Q: A loop tryptophan, right beside an aspartate, stands out at this site. It belongs to the target, a bacterial squalene cyclase C-terminal domain-containing protein: MVRGDVASASLLGDAGTARGNTVWADAMAAIIADTSNDFYYGSDNDWRALNLGGAIRALVGTGYGRVYQDGVTAMLSDLISMIDADGSIGGWVQDTAYAVPAFNSVGRDSRAYANDLGRWLATQQTADGGWLEAGDEYPEVDGEALRALASTIGRHHMTGGFAYGQMGSHSWKHRANAPAVAFTG

The starting minibinder has two helices and a trailing loop: MLTNEEKKAILRRRNRKHHEEKEKKERKIEALYASPDPDAQEYGEILEAVGRVFFGHPVIRGVDK

Folding the sequences together gives this model.
Amino acid sequence: MVRGDVASASLLGDAGTARGNTVWADAMAAIIADTSNDFYYGSDNDWRALNLGGAIRALVGTGYGRVYQDGVTAMLSDLISMIDADGSIGGWVQDTAYAVPAFNSVGRDSRAYANDLGRWLATQQTADGGWLEAGDEYPEVDGEALRALASTIGRHHMTGGFAYGQMGSHSWKHRANAPAVAFTG
Amino acid sequence: MLTNEEKKAILRRRNRKHHEEKEKKERKIEALYASPDPDAQEYGEILEAVGRVFFGHPVIRGVDK
């Protein structure tokens, strides 16, 4: 399986539903929420930000974030500590893209982090609308960056602050190519 | 400042380490399924499902070329 981040919250919820037994879903959530698990969250894990991003989304999106508030708080603190001064996680498009939906899922208190990360992603978008990771374009990374920006754009549309201008006067076919306009900072 | 080639080396190391850790987890799950203890078998099922959350994330396969 190569798309756990896309399905993280769905997999946890589906496991509970498919089993008809909340004990199984509770056990999964407890394992996911255990921030002492060096296998997933150790500082030597090269994809730690991806795991943190996915775990936050899974716990919050299924309601287990309320049960494991301390774990989610620790994961957020760890993820925040990985943000560089330029607004990226280590200069990596993929890592930064995983963090945006996680911060958006937590709500208002983390919105500024999602906005900063999203703004950096927008600065990295090429003229063709994609992203380069280490100089090359990869479809996996393009998809992850687009989902990250979409999660932020959807939030802005839900708040309504600029919806009239976006809906009445702009070409919607180019929305992914003008992300800097969508981030007000 | 890392060059693009240095960044690619890091991404290739991520892929290799991800596959190694996934194999370690799969071997642990296989050992749990081999146990006659039904609690060990149930724990194996839970770890396998958790593994789909963490080991199903996208690996950048094109970087290995």

How are changes to it judged?

A: Each candidate is compared with the template, the best design so far. Every structure, and every rise, fall or standstill in binding, is computed rather than measured.

Q: What about changing the binder's Arg16 to Glu and Phe54 to Arg? Arg16 has no lasting target contact; Phe54, on helix 2, nestles among target Ile32, Tyr40, Tyr41 and Asn51.

A: Computed binding goes down. Neither new residue holds onto the target. That largely hydrophobic patch probably suits a ring better than a charge, though the two changes aren't separated.

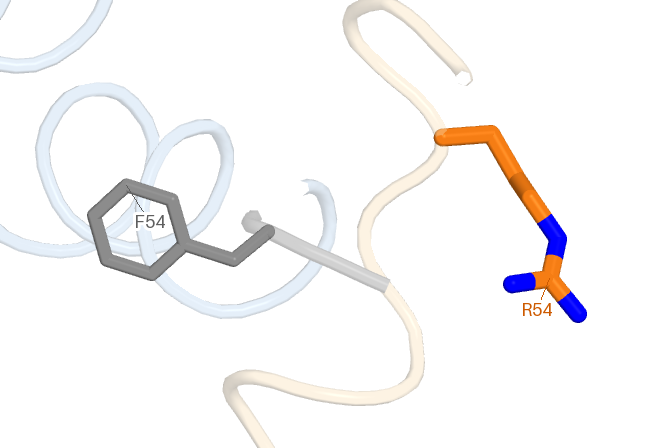
Phe54 to Arg, with the old binder overlaid on the new placement: old side chain gray, new orange, and target residues, blue elsewhere, too distant to draw. Only one of the repeated predictions is pictured each time, with dashes for its possible hydrogen bonds; the description keeps to bonds found in a majority of the models.

Q: And Val50 to Leu, on helix 2? The valine touches target Met28, Ile31 and Tyr40.

A: That lowers computed binding. Leucine reaches target Ile32 but loses Tyr40, suggesting that the longer side chain fits less well.

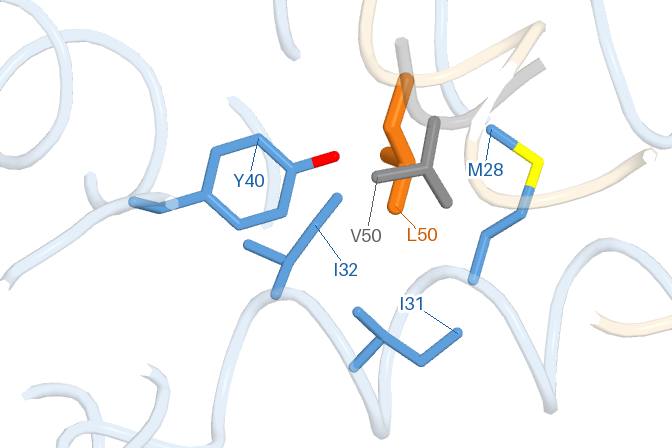
Val50 to Leu among target Met28, Ile31, Ile32 and Tyr40.

Q: On helix 1, Lys8 lies against target Ala134 and forms a salt bridge with Asp136. What does Lys8 to Trp do?

A: Computed binding drops. Tryptophan hydrogen-bonds to target Asp136 and the Ala134 backbone, which apparently cannot replace the charge pairing.

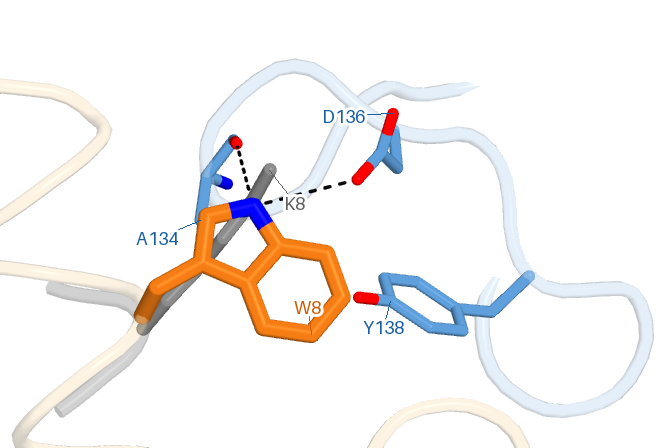
Lys8 to Trp beside target Ala134, Asp136 and Tyr138.

Q: How about Arg14 to Leu with Gly62 to Glu? Arg14, on helix 1, pairs with target Asp95 and hydrogen-bonds to the Asp46 backbone. The loop's Gly62 grazes target Tyr138.

A: Computed binding goes down sharply, and no reliable bound arrangement emerges, so the new contacts are unknown. Losing arginine's polar links is a plausible cause, but Glu62 may contribute.

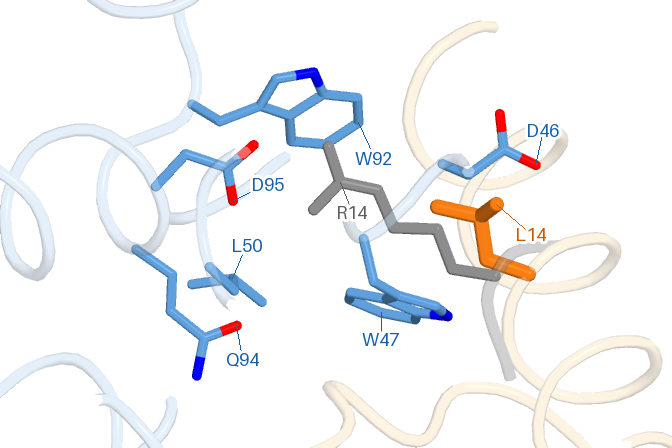
Arg14 to Leu, with target residues including Asp46, Trp47 and Asp95.

Q: Glu45, on helix 2, forms a salt bridge with target Arg19. What follows from Glu45 to Tyr?

A: Computed binding holds about level, so the template stays. Tyrosine leans on target Trp24, perhaps offsetting the lost bridge.

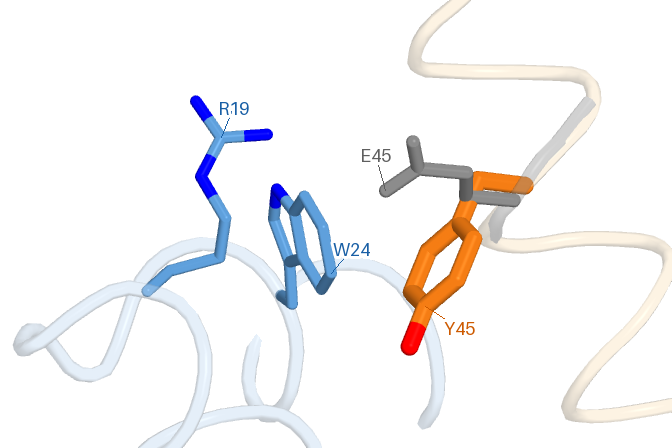
Glu45 to Tyr with target Arg19 and Trp24.

Q: And Lys25 to Glu, on helix 1? The lysine only brushes target Phe39 and Tyr40.

A: Computed binding goes up, and this becomes the template. Glutamate rests against target Phe39 and hydrogen-bonds to Tyr40. A carboxylate is a good partner for a tyrosine hydroxyl, which may explain the gain.

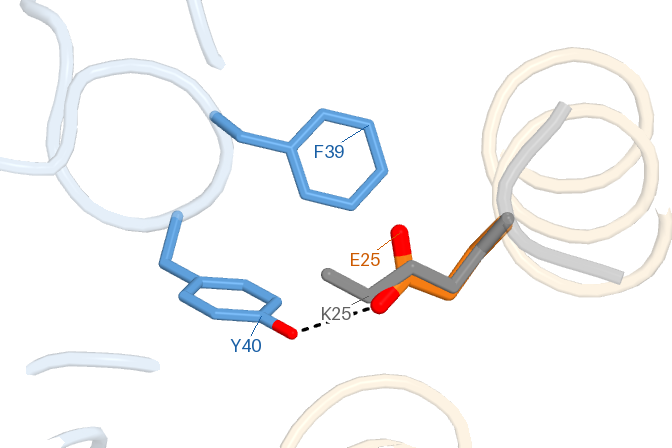
Lys25 to Glu beside target Phe39 and Tyr40.

Q: What about His18 to Phe with Glu21 to Ala? On helix 1, His18 meets target Trp47, and Glu21 meets target Phe39.

A: The pair raises computed binding, and both carry forward. Phe18 keeps the tryptophan contact, while Ala21 touches both target rings. A less polar helix face probably suits these aromatics, though neither change can be credited alone.

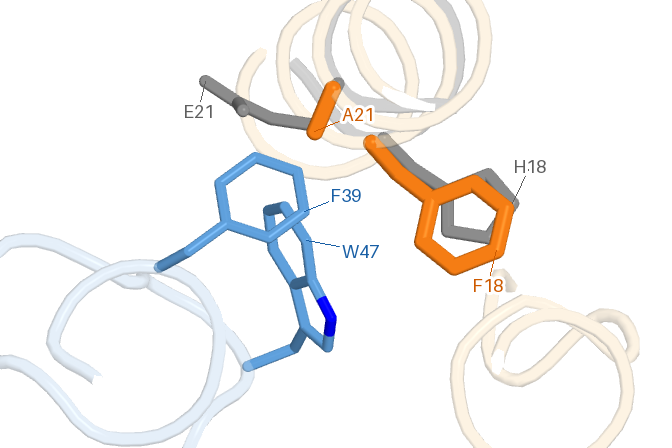
His18 to Phe and Glu21 to Ala with target Phe39 and Trp47.

Q: How do Ile46 to Met and Ile60 to Trp fare? Ile46, on helix 2, contacts target Trp24, Ala27 and Met28; the loop's Ile60 contacts target Gln94, Tyr138 and Val141.

A: Computed binding falls steeply. Met46 retains only target Ala27, Trp60 finds no stable partner, and binder Arg61 loses its backbone hydrogen bond to target Glu140. Compact, branched side chains may fit better at one or both positions.

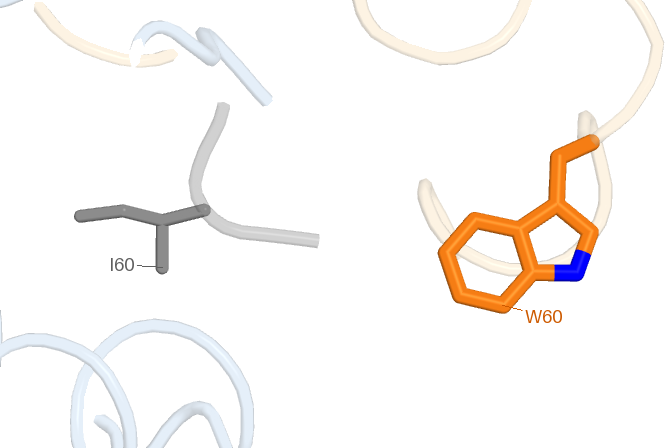
Ile60 to Trp, with the old binder overlaid on the new placement and no target residue near enough to draw.

Q: And Leu11 to Phe with Phe54 to Arg? Leu11, on helix 1, touches target Trp92, while Phe54 still sits among target Ile32, Tyr40, Tyr41 and Asn51.

A: There is a large drop in computed binding. Phe11 adds target Glu133; Arg54 touches target Tyr40 and hydrogen-bonds to Tyr41 and the Ile31 backbone. Both candidates carrying Arg54 lose ground, which implicates the missing ring without isolating it.

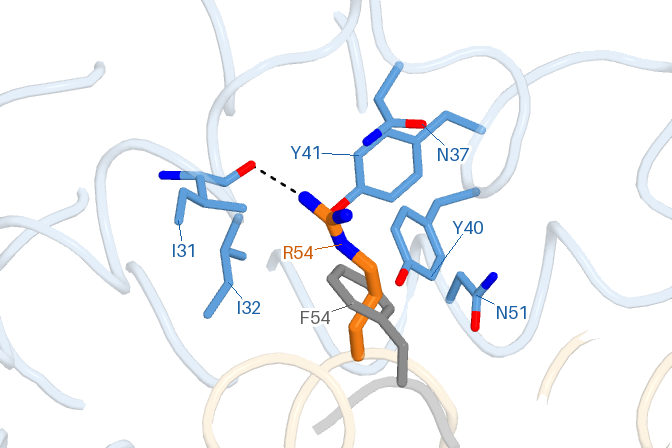
Phe54 to Arg, with target residues including Ile31, Tyr40 and Tyr41.

Q: What of Leu47 to Val with Gly56 to Val? Leu47, on helix 2, skims target Ile31; the loop's Gly56 has no consistent partner.

A: Computed binding goes down. Val47 still skims target Ile31, and Val56 just reaches target Arg3. These contacts explain little; the loop may need glycine's flexibility.

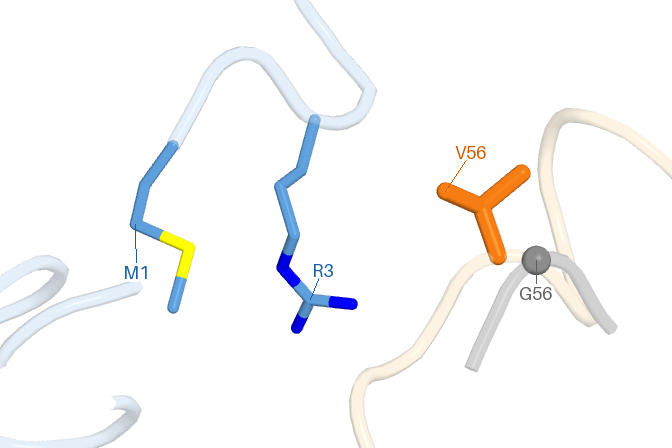
Gly56 to Val near target Met1 and Arg3.

Q: Suppose Ile10 to Trp comes with Arg61 to Glu? Ile10, on helix 1, touches target Trp92; in the loop, Arg61's backbone hydrogen-bonds to target Glu140.

A: Computed binding rises, and both join the template. Trp10 spans target Asp46 and Trp92, while Glu61 keeps the backbone bond. The broad ring may help by covering more surface, but its share is uncertain.

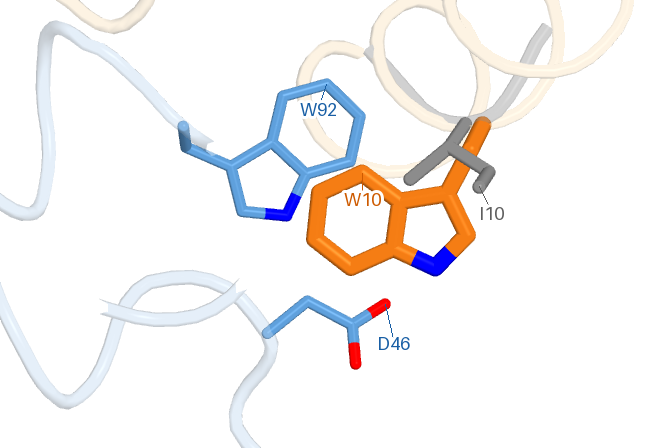
Ile10 to Trp beside target Asp46 and Trp92.

Q: Binder Glu45 now only grazes target Trp24. What does Glu45 to Asp do?

A: It leaves computed binding essentially unchanged and isn't kept. Aspartate contacts that tryptophan more fully, but binder Glu25 loses its hydrogen bond to target Tyr40, possibly an even trade.

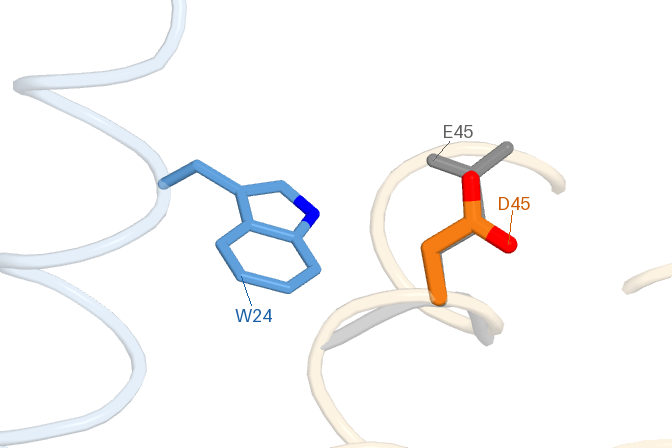
Glu45 to Asp beside target Trp24.

Q: In the binder's loop, how about Gly56 to Asp with Pro58 to His? Gly56 lacks a regular contact, and Pro58's backbone hydrogen-bonds to target Gln94.

A: Computed binding stays about the same, so the template stands. Asp56 finds no partner, showing that glycine isn't indispensable in this pairing. His58 keeps the backbone bond and adds target Glu140, perhaps balancing binder His57's lost hydrogen bond to target Asn51.

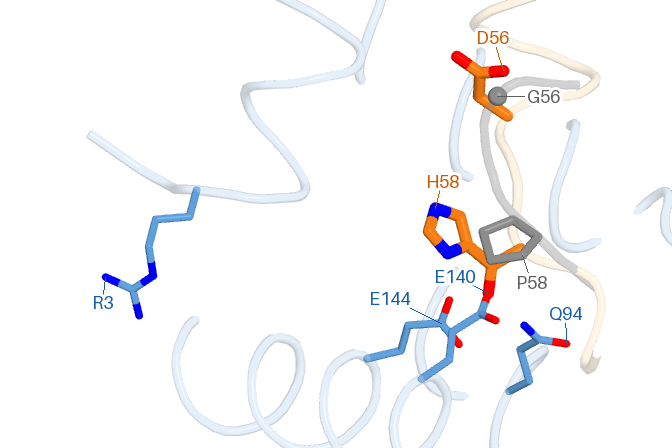
Gly56 to Asp and Pro58 to His with target Arg3, Gln94, Glu140 and Glu144.

Q: And Lys8 to Trp with Arg14 to Val? Binder Lys8 meets target Ala134 and Asp136; Arg14 now engages target Asp46, Trp47, Gln94 and Asp95.

A: Computed binding plunges, and the binder cannot be placed with confidence. Removing two salt bridges is the likely reason. Lys8 to Trp is unfavorable alone in an earlier template, so valine's part is unclear.

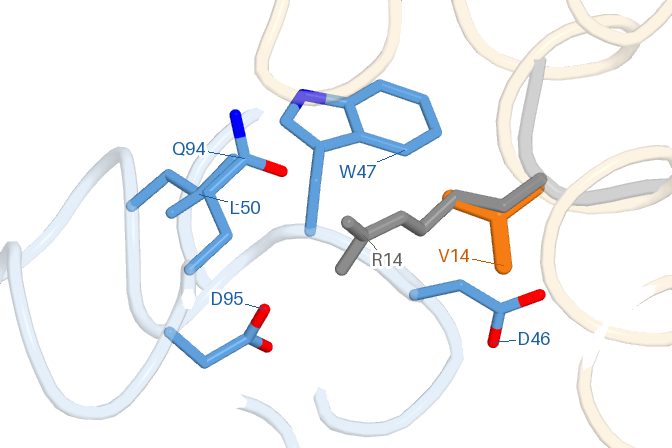
Arg14 to Val, overlaid on the earlier design's placement, with target residues including Asp46, Gln94 and Asp95.

Q: What about Val50 to Trp? The valine now touches target Met28, Ile31, Ile32 and Tyr40.

A: Computed binding goes far down. Tryptophan reaches target Met1 and hydrogen-bonds to Tyr40 but loses Met28 and Ile31, while binder Ala49 leaves target Trp24 and Met28. The bulk probably displaces helix 2.

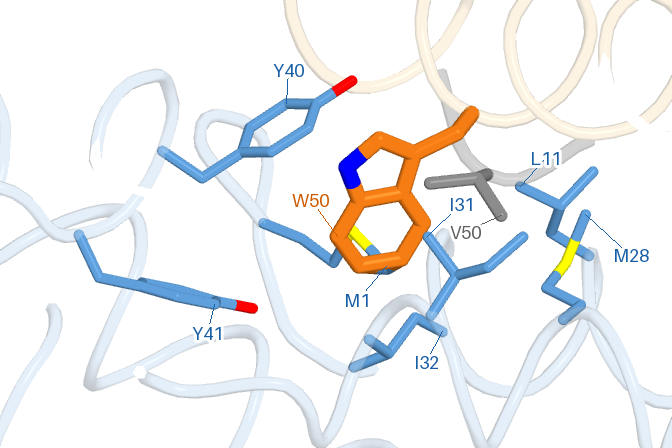
Val50 to Trp, with target residues including Met28, Ile31, Ile32 and Tyr40.

Q: Which design comes out best overall?

A: The one combining Ile10 to Trp, His18 to Phe, Glu21 to Ala, Lys25 to Glu and Arg61 to Glu. Its computed binding is far above the start's, with a confidently predicted interface: MLTNEEKKAWLRRRNRKFHEAKEKEERKIEALYASPDPDAQEYGEILEAVGRVFFGHPVIEGVDK

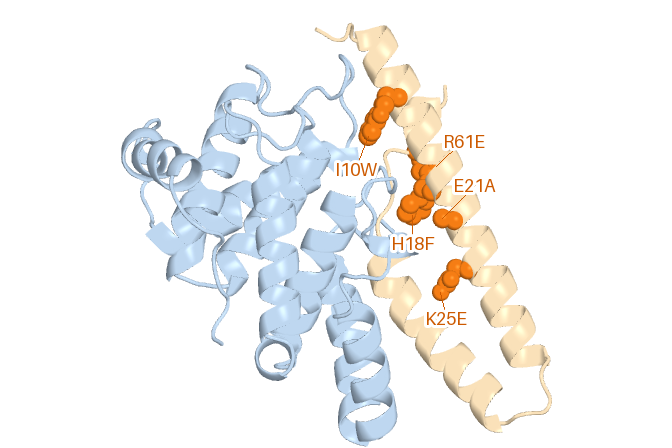
The final complex, target pale blue and binder pale orange, with changed side chains as orange spheres.

Q: So what does this target want from a binder?

A: On helix 1, the predictions favor positive Lys8 and Arg14 facing target Asp136 and Asp95. They also favor Trp10, Phe18 and Ala21 along the rings of target Trp92, Trp47 and Phe39, though these arrive in paired changes, and a hydrogen-bond acceptor, Glu25, beside target Tyr40.

On helix 2 and the loop, they favor closely fitting hydrophobic side chains: small Val50 and, judging from paired changes, aromatic Phe54 and branched Ile46 and Ile60. Binder position 45 tolerates variety. The predictions argue against enlarging Val50, putting arginine at position 54, or trading the salt bridges of Lys8 and Arg14 for hydrophobic side chains.